Client: An isoleucine on one of the target's helices meets both greasy and acidic side chains of my 65-residue minibinder. The target is a cytosolic fatty-acid binding proteins domain-containing protein from Diphyllobothriidae.

Target sequence: MDAFVGSWKLENSVGYEDYLARIGVGLITRKALNGVKPTLTISLLGEKYVMKEESKIKSTVTVFEMGVPFDELTPAGQPVKSVITLEGLEMKQVQTGPLKKIEITRVVDGANLKTVIRVDEITCQRTYMRLM

Starting binder: DEEKKEKRKFLILLLAESTIEFRNDYRYLKKALKNGWISEAFAKQKIKDFPEFIKRLIKLIKKLQ

Folding the sequences together gives this model.
């Protein structure tokens, strides 16, 4: 729980363009998104988590409580219902839209935050390094 | 130089693609509202976010003149 709080810089990404294509992100946009290394900042204010992801081309903020459904947009700009829970050492997120279900797991392993995104048969792995 | 020209050209293409994609996103937001997937407040906020994204892209393009 406290292990996730901090600032994290993207270090490595595998399969991100394939994931973006599967969910409907256009060619130019997915090249742009795959070409940046954003900073992810996770903070906790009472019961609410604040996840802020920033790069020179895009900035997003997500505010949520564990187990409480909320609205957000996929990178393709499509609305989904999202739920994030802690299950052991894993932060698990399920995004549900009309056509697809996307599963995201996050685990802190030493100085790394490891994110796995699953949709259909596609798996994307993104590894962040702790900044603080 | 040539690196700046190519980067600027890429950002202009990104701006063009993002504008087209927003039109499709707007259509989808209306459908999601009708089906009860999202609130009206959420949809209004997302429509407001697009101009800010475009402003950011234009600023980046201008820096590469």

Consultant: That is target Ile28, which lies against Phe10, Leu14 and Glu17 of the binder's first helix. The binder's loop and second helix reach a separate patch, from target Asp71 to Lys81. All structures here are modeled, and the effects on binding are estimates that no experiment has tested.

Client: With the best design so far as our reference, what does Asn24 to Arg do in the binder's first helix?

Consultant: It is predicted to improve binding and is kept. Asn24 has no stable partner, whereas the longer arginine hydrogen-bonds to the backbone of target Gly24 and Ala76. That apparently outweighs binder Ile38 leaving target Pro79.

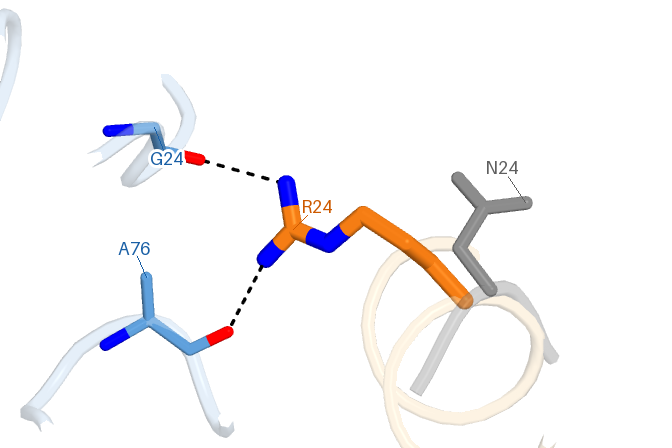
Asn24 to Arg near target Gly24 and Ala76, with the old side chain gray, the new one orange and target residues blue. These views use one predicted model apiece and draw its polar contacts as dashes; some don't hold up in repeat predictions, and the text doesn't count them.

Client: What about Phe10 to Gly with Glu21 to Arg, on the same helix?

Consultant: Predicted binding is far weaker, with no reliable placement of the binder. In the reference, Phe10 covers target Ile28, Lys31 and Ala32, while Glu21 hydrogen-bonds to target Thr29 and the Gly26 backbone. Losing the ring or reversing the charge could each be responsible.

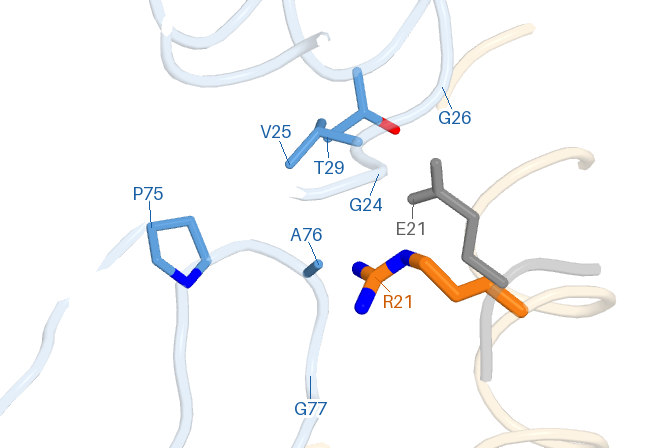
Glu21 to Arg near target Gly26, Thr29 and Ala76.

Client: And Phe10 to Arg alone?

Consultant: It ranks lower. Arginine keeps none of the ring's contacts, and new packing between binder Leu57 and target Ile57 does not compensate. The surface around target Ile28 seems to prefer a hydrophobic partner.

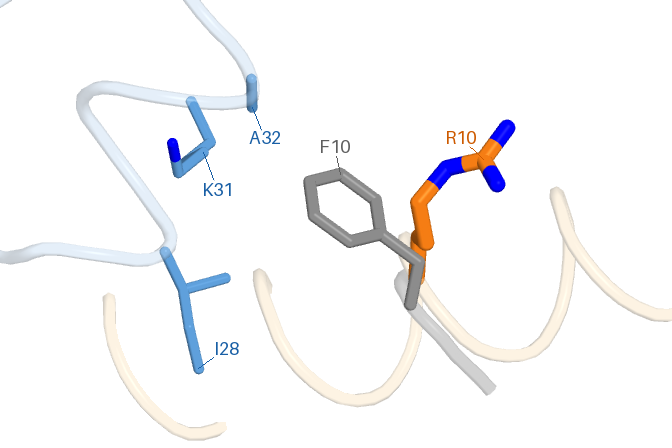
Phe10 to Arg beside target Ile28, Lys31 and Ala32.

Client: How does Leu14 to Glu fare, one turn along?

Consultant: It is predicted to impair binding severely. Leucine nestles against target Ile28, Thr29 and Ala32, while the variant has no dependable bound arrangement. Burying a charge there is probably too costly.

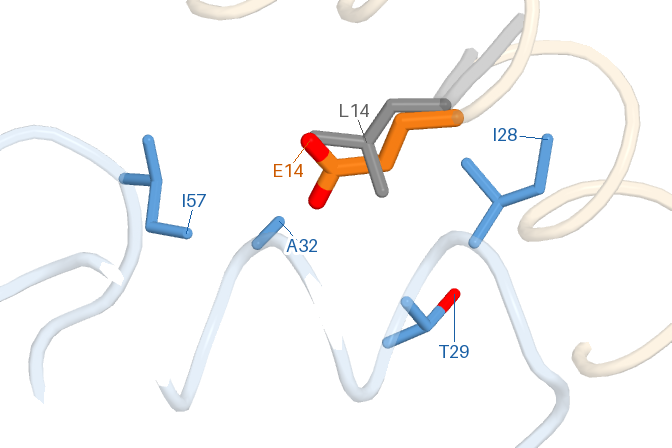
Leu14 to Glu among target Ile28, Thr29, Ala32 and Ile57.

Client: What of Leu29 to Glu, later in that helix?

Consultant: This ranks far lower, and the binder's position becomes uncertain. Leu29 only grazes target Leu73 and Pro79, so direct contacts hardly explain the drop. It may support the binder's own fold.

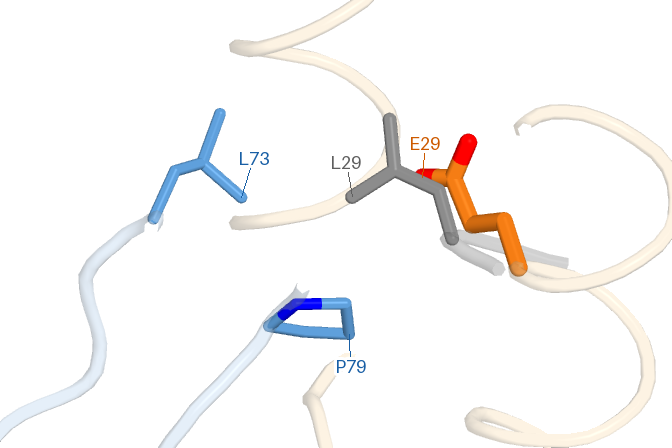
Leu29 to Glu near target Leu73 and Pro79.

Client: Suppose Asp25 to Asn comes with Phe42 to Val, in the second helix?

Consultant: The pair is predicted to diminish binding. Asn25 stays against target Gly77 and bonds to the Ala76 backbone, but the small valine retains only target Asp71, giving up Glu72 and Leu73. Binder Arg24 also loses target Ala76, and binder Arg56 loses target Ile57.

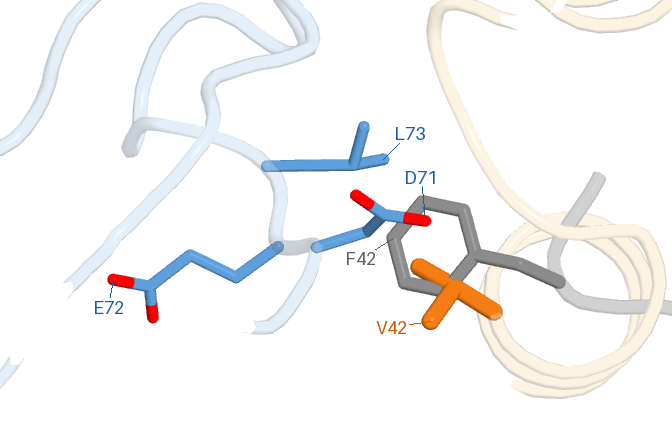
Phe42 to Val beside target Asp71, Glu72 and Leu73.

Client: And Asp25 to Asn by itself?

Consultant: Predicted binding is stronger, so Asn25 joins the reference, and Val42 looks responsible for the previous round. Contacts don't explain the gain: both side chains touch target Gly77, while binder Arg24 loses target Gly24 and binder Ala32 loses target Pro79. Perhaps a neutral amide sits more comfortably near backbone carbonyls.

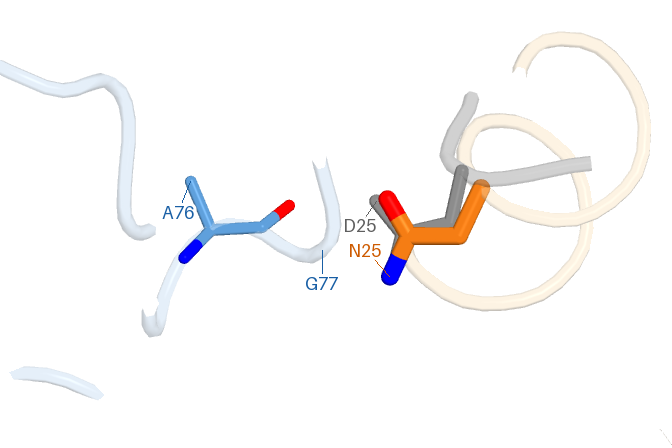
Asp25 to Asn beside target Ala76 and Gly77.

Client: What happens with Tyr28 to Arg plus Lys48 to Ala, one in each helix?

Consultant: They are predicted to boost binding, and both carry forward. Tyrosine rests against target Gln78; arginine keeps that contact and adds hydrogen bonds to Gln78 and the Ala76 backbone. Position 48 has no lasting target contact either way, though this round cannot separate the substitutions.

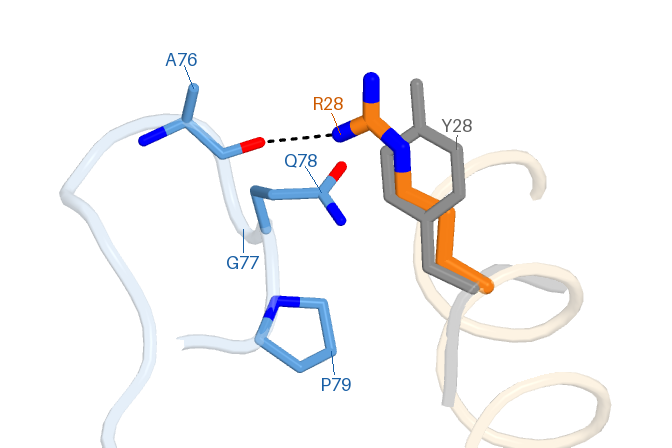
Tyr28 to Arg near target Ala76, Gly77, Gln78 and Pro79.

Client: Then Glu17 to Met with Arg28 to Phe?

Consultant: That ranks far lower, without a trustworthy complex. Glu17 lies against target Gly26 and Ile28, hydrogen-bonding to the Thr29 side chain and the backbone from Leu27 to Thr29. Methionine cannot reproduce that network, nor can phenylalanine replace Arg28's bonds, so either may contribute.

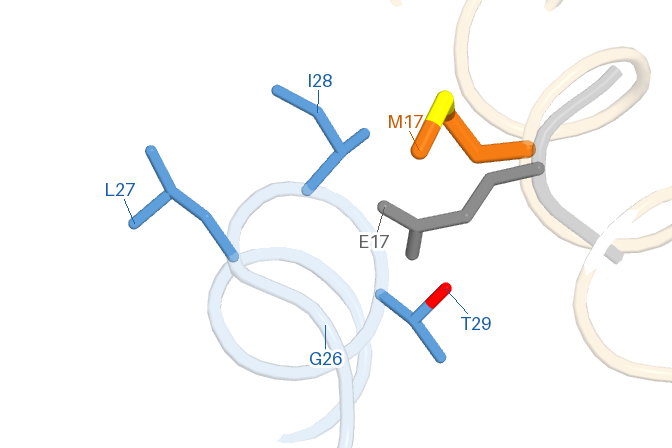
Glu17 to Met beside target Gly26 through Thr29.

Client: How about Lys5 to Arg with Trp37 to Phe, in the loop?

Consultant: The design ranks higher and becomes the reference. Phe37 preserves the backbone hydrogen bond to target Lys81 and adds packing against Pro79, Val80 and Lys81, although binder Arg28 loses its bond to target Gln78. Position 5 engages nothing steadily before or after. The smaller ring may fit better, but its effect isn't isolated.

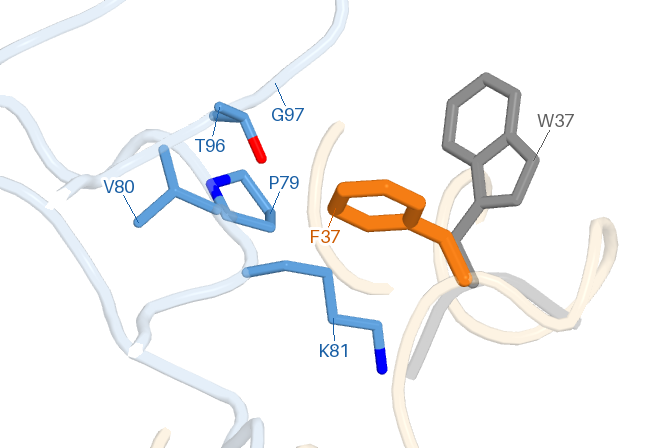
Trp37 to Phe near target Pro79, Val80 and Lys81.

Client: What do Lys46 to Met and Ile58 to Ala do in the second helix?

Consultant: Predicted binding is weaker. Methionine touches target Leu73 as lysine does, position 58 stays off the target, and binder Arg28 regains its Gln78 bond. The contacts offer no explanation; alanine might loosen the binder's internal packing.

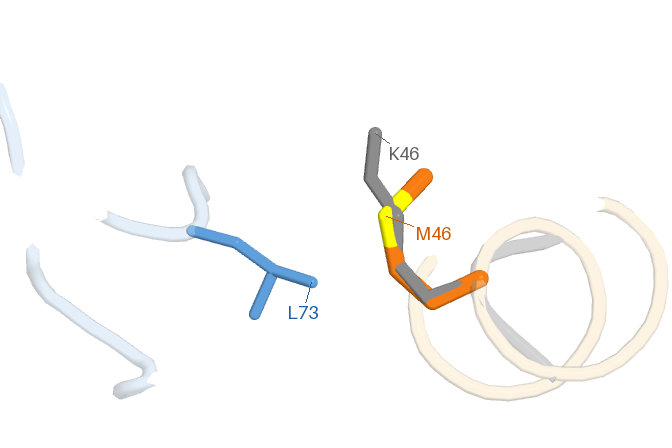
Lys46 to Met beside target Leu73.

Client: And if Lys46 to Met accompanies Phe42 to Val?

Consultant: That is predicted to impair binding greatly. Valine again holds only target Asp71, and binder Ser39 loses its backbone bond to that residue. Met46 spreads across target Asp71, Glu72 and Leu73, and binder Leu29 gains target Pro79, yet neither seems to replace the aromatic ring.

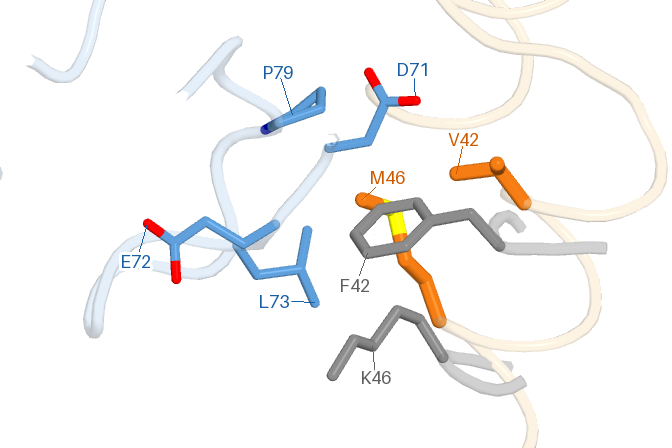
Lys46 to Met and Phe42 to Val near target Asp71, Glu72, Leu73 and Pro79.

Client: What about Lys63 to Glu, near the binder's C-terminus?

Consultant: It ranks about the same, so the reference stands. Neither side chain has a steady target partner, which probably makes the charge reversal tolerable.

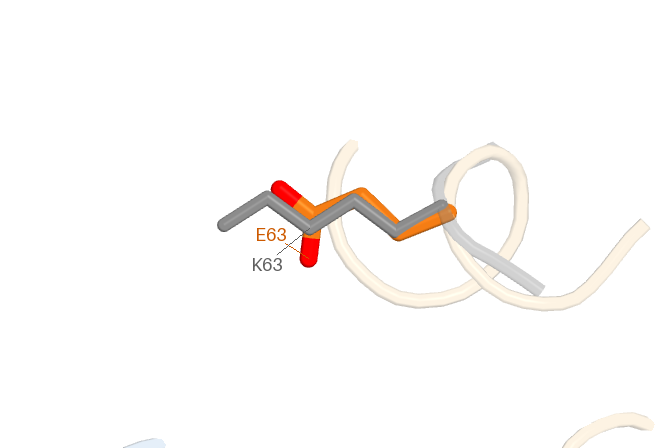
Lys63 to Glu, with no target residue close enough to draw.

Client: And Lys4 to Arg, at the other end?

Consultant: Predicted binding is essentially unchanged, and Lys4 stays. The substitution preserves the charge, and neither residue settles against the target.

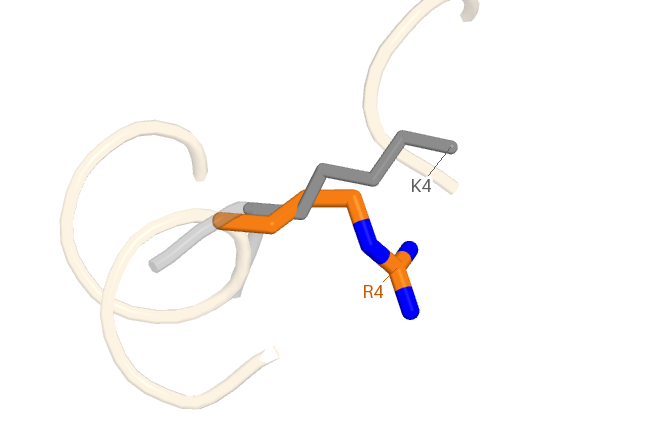
Lys4 to Arg, with no target residue nearby.

Client: How does Leu13 to Ala compare?

Consultant: It ranks roughly level and is not adopted. Both residues touch target Ile28, suggesting that this first-helix position needs little bulk.

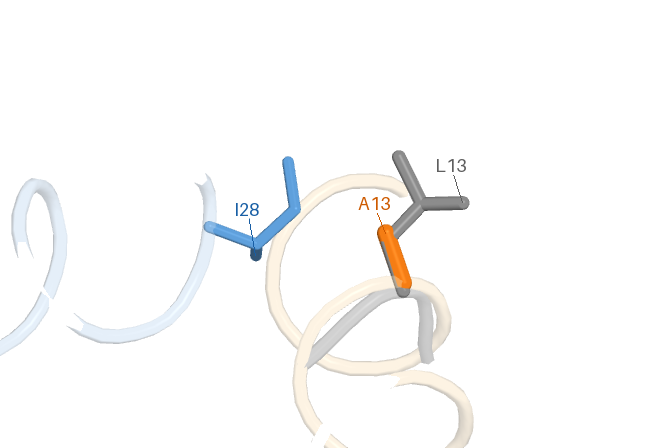
Leu13 to Ala beside target Ile28.

Client: What comes of Glu17 to Met with Phe42 to Arg?

Consultant: They are predicted to diminish binding sharply, leaving no credible docking. One removes the carboxylate that bonds around target Thr29, the other the ring lying across target Asp71 to Leu73. Their shares cannot be separated.

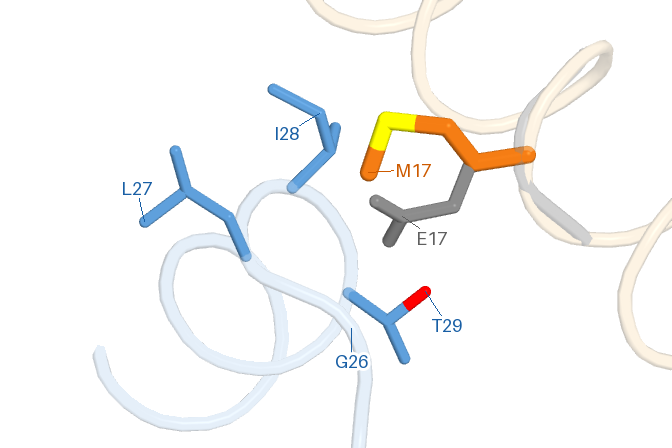
Glu17 to Met, laid onto the earlier design's pose, near target Gly26 through Thr29.

Client: And Lys46 to Met with Phe53 to Tyr, both in the second helix?

Consultant: Predicted binding is comparable, so neither is kept. Met46 retains target Leu73. Phe53 only brushes target Ile57, whereas tyrosine leans on target Lys58, and binder Arg28 recovers its Gln78 bond. Extra contacts need not raise a design's rank.

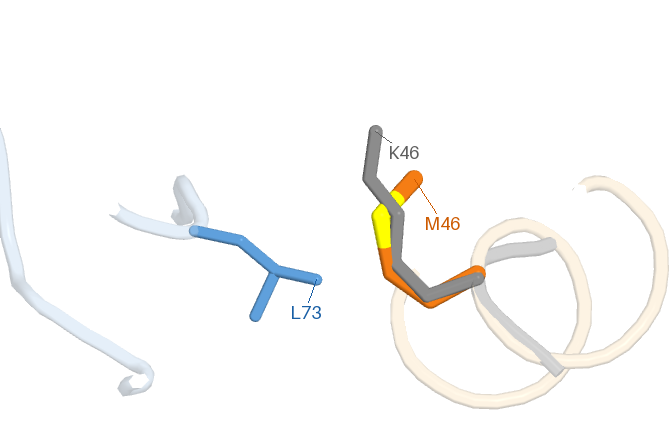
Lys46 to Met next to target Leu73.

Client: What about Glu17 to Gln with Phe37 to Leu?

Consultant: Predicted binding is much weaker. Gln17 still touches target Ile28 but loses Gly26 and all the glutamate's hydrogen bonds, suggesting that the charge matters. Leu37 keeps only the backbone bond to target Lys81, so lost loop packing may contribute too. Binder Leu13 leaves target Ile28, while binder Leu60 gains target Lys56.

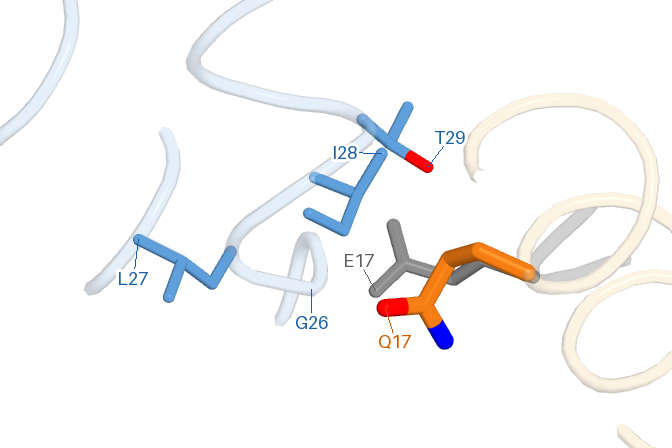
Glu17 to Gln beside target Gly26 through Thr29.

Client: Which design ranks highest overall?

Consultant: The one carrying Lys5 to Arg, Asn24 to Arg, Asp25 to Asn, Tyr28 to Arg, Trp37 to Phe and Lys48 to Ala. It ranks far above the start, with a confidently predicted interface.

Final binder: DEEKREKRKFLILLLAESTIEFRRNYRRLKKALKNGFISEAFAKQKIADFPEFIKRLIKLIKKLQ

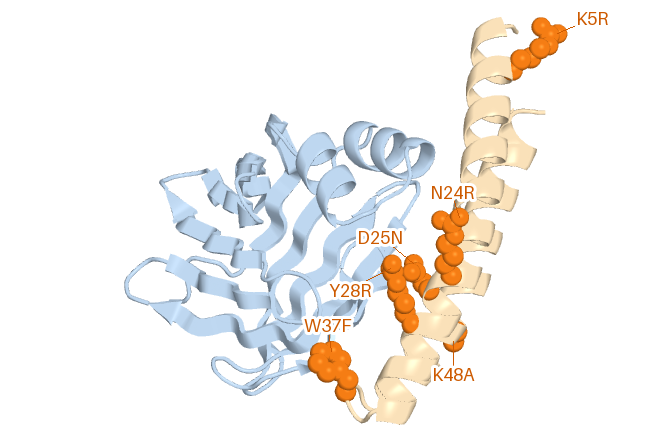
The whole final complex, with the target pale blue, the binder pale orange and side chains that differ from the start as orange spheres.

Client: So what does this target want from a binder?

Consultant: Around target Ile28, the predictions favor hydrophobic side chains at binder positions 10 and 14, with glutamates at 17 and 21 bonding to target Thr29 and nearby backbone. The evidence for those glutamates comes from contacts and paired substitutions.

On the other patch, they favor binder Phe42 across target Asp71 to Leu73, binder Phe37 against target Pro79 to Lys81, and a neutral Asn25 beside target Gly77. Arginines at binder positions 24 and 28 accompany gains, although neither holds a steady contact in the final model.

The predictions argue against arginine at binder position 10, glutamate at 14 or 29, and combinations that remove Glu17's charge or Phe42's ring.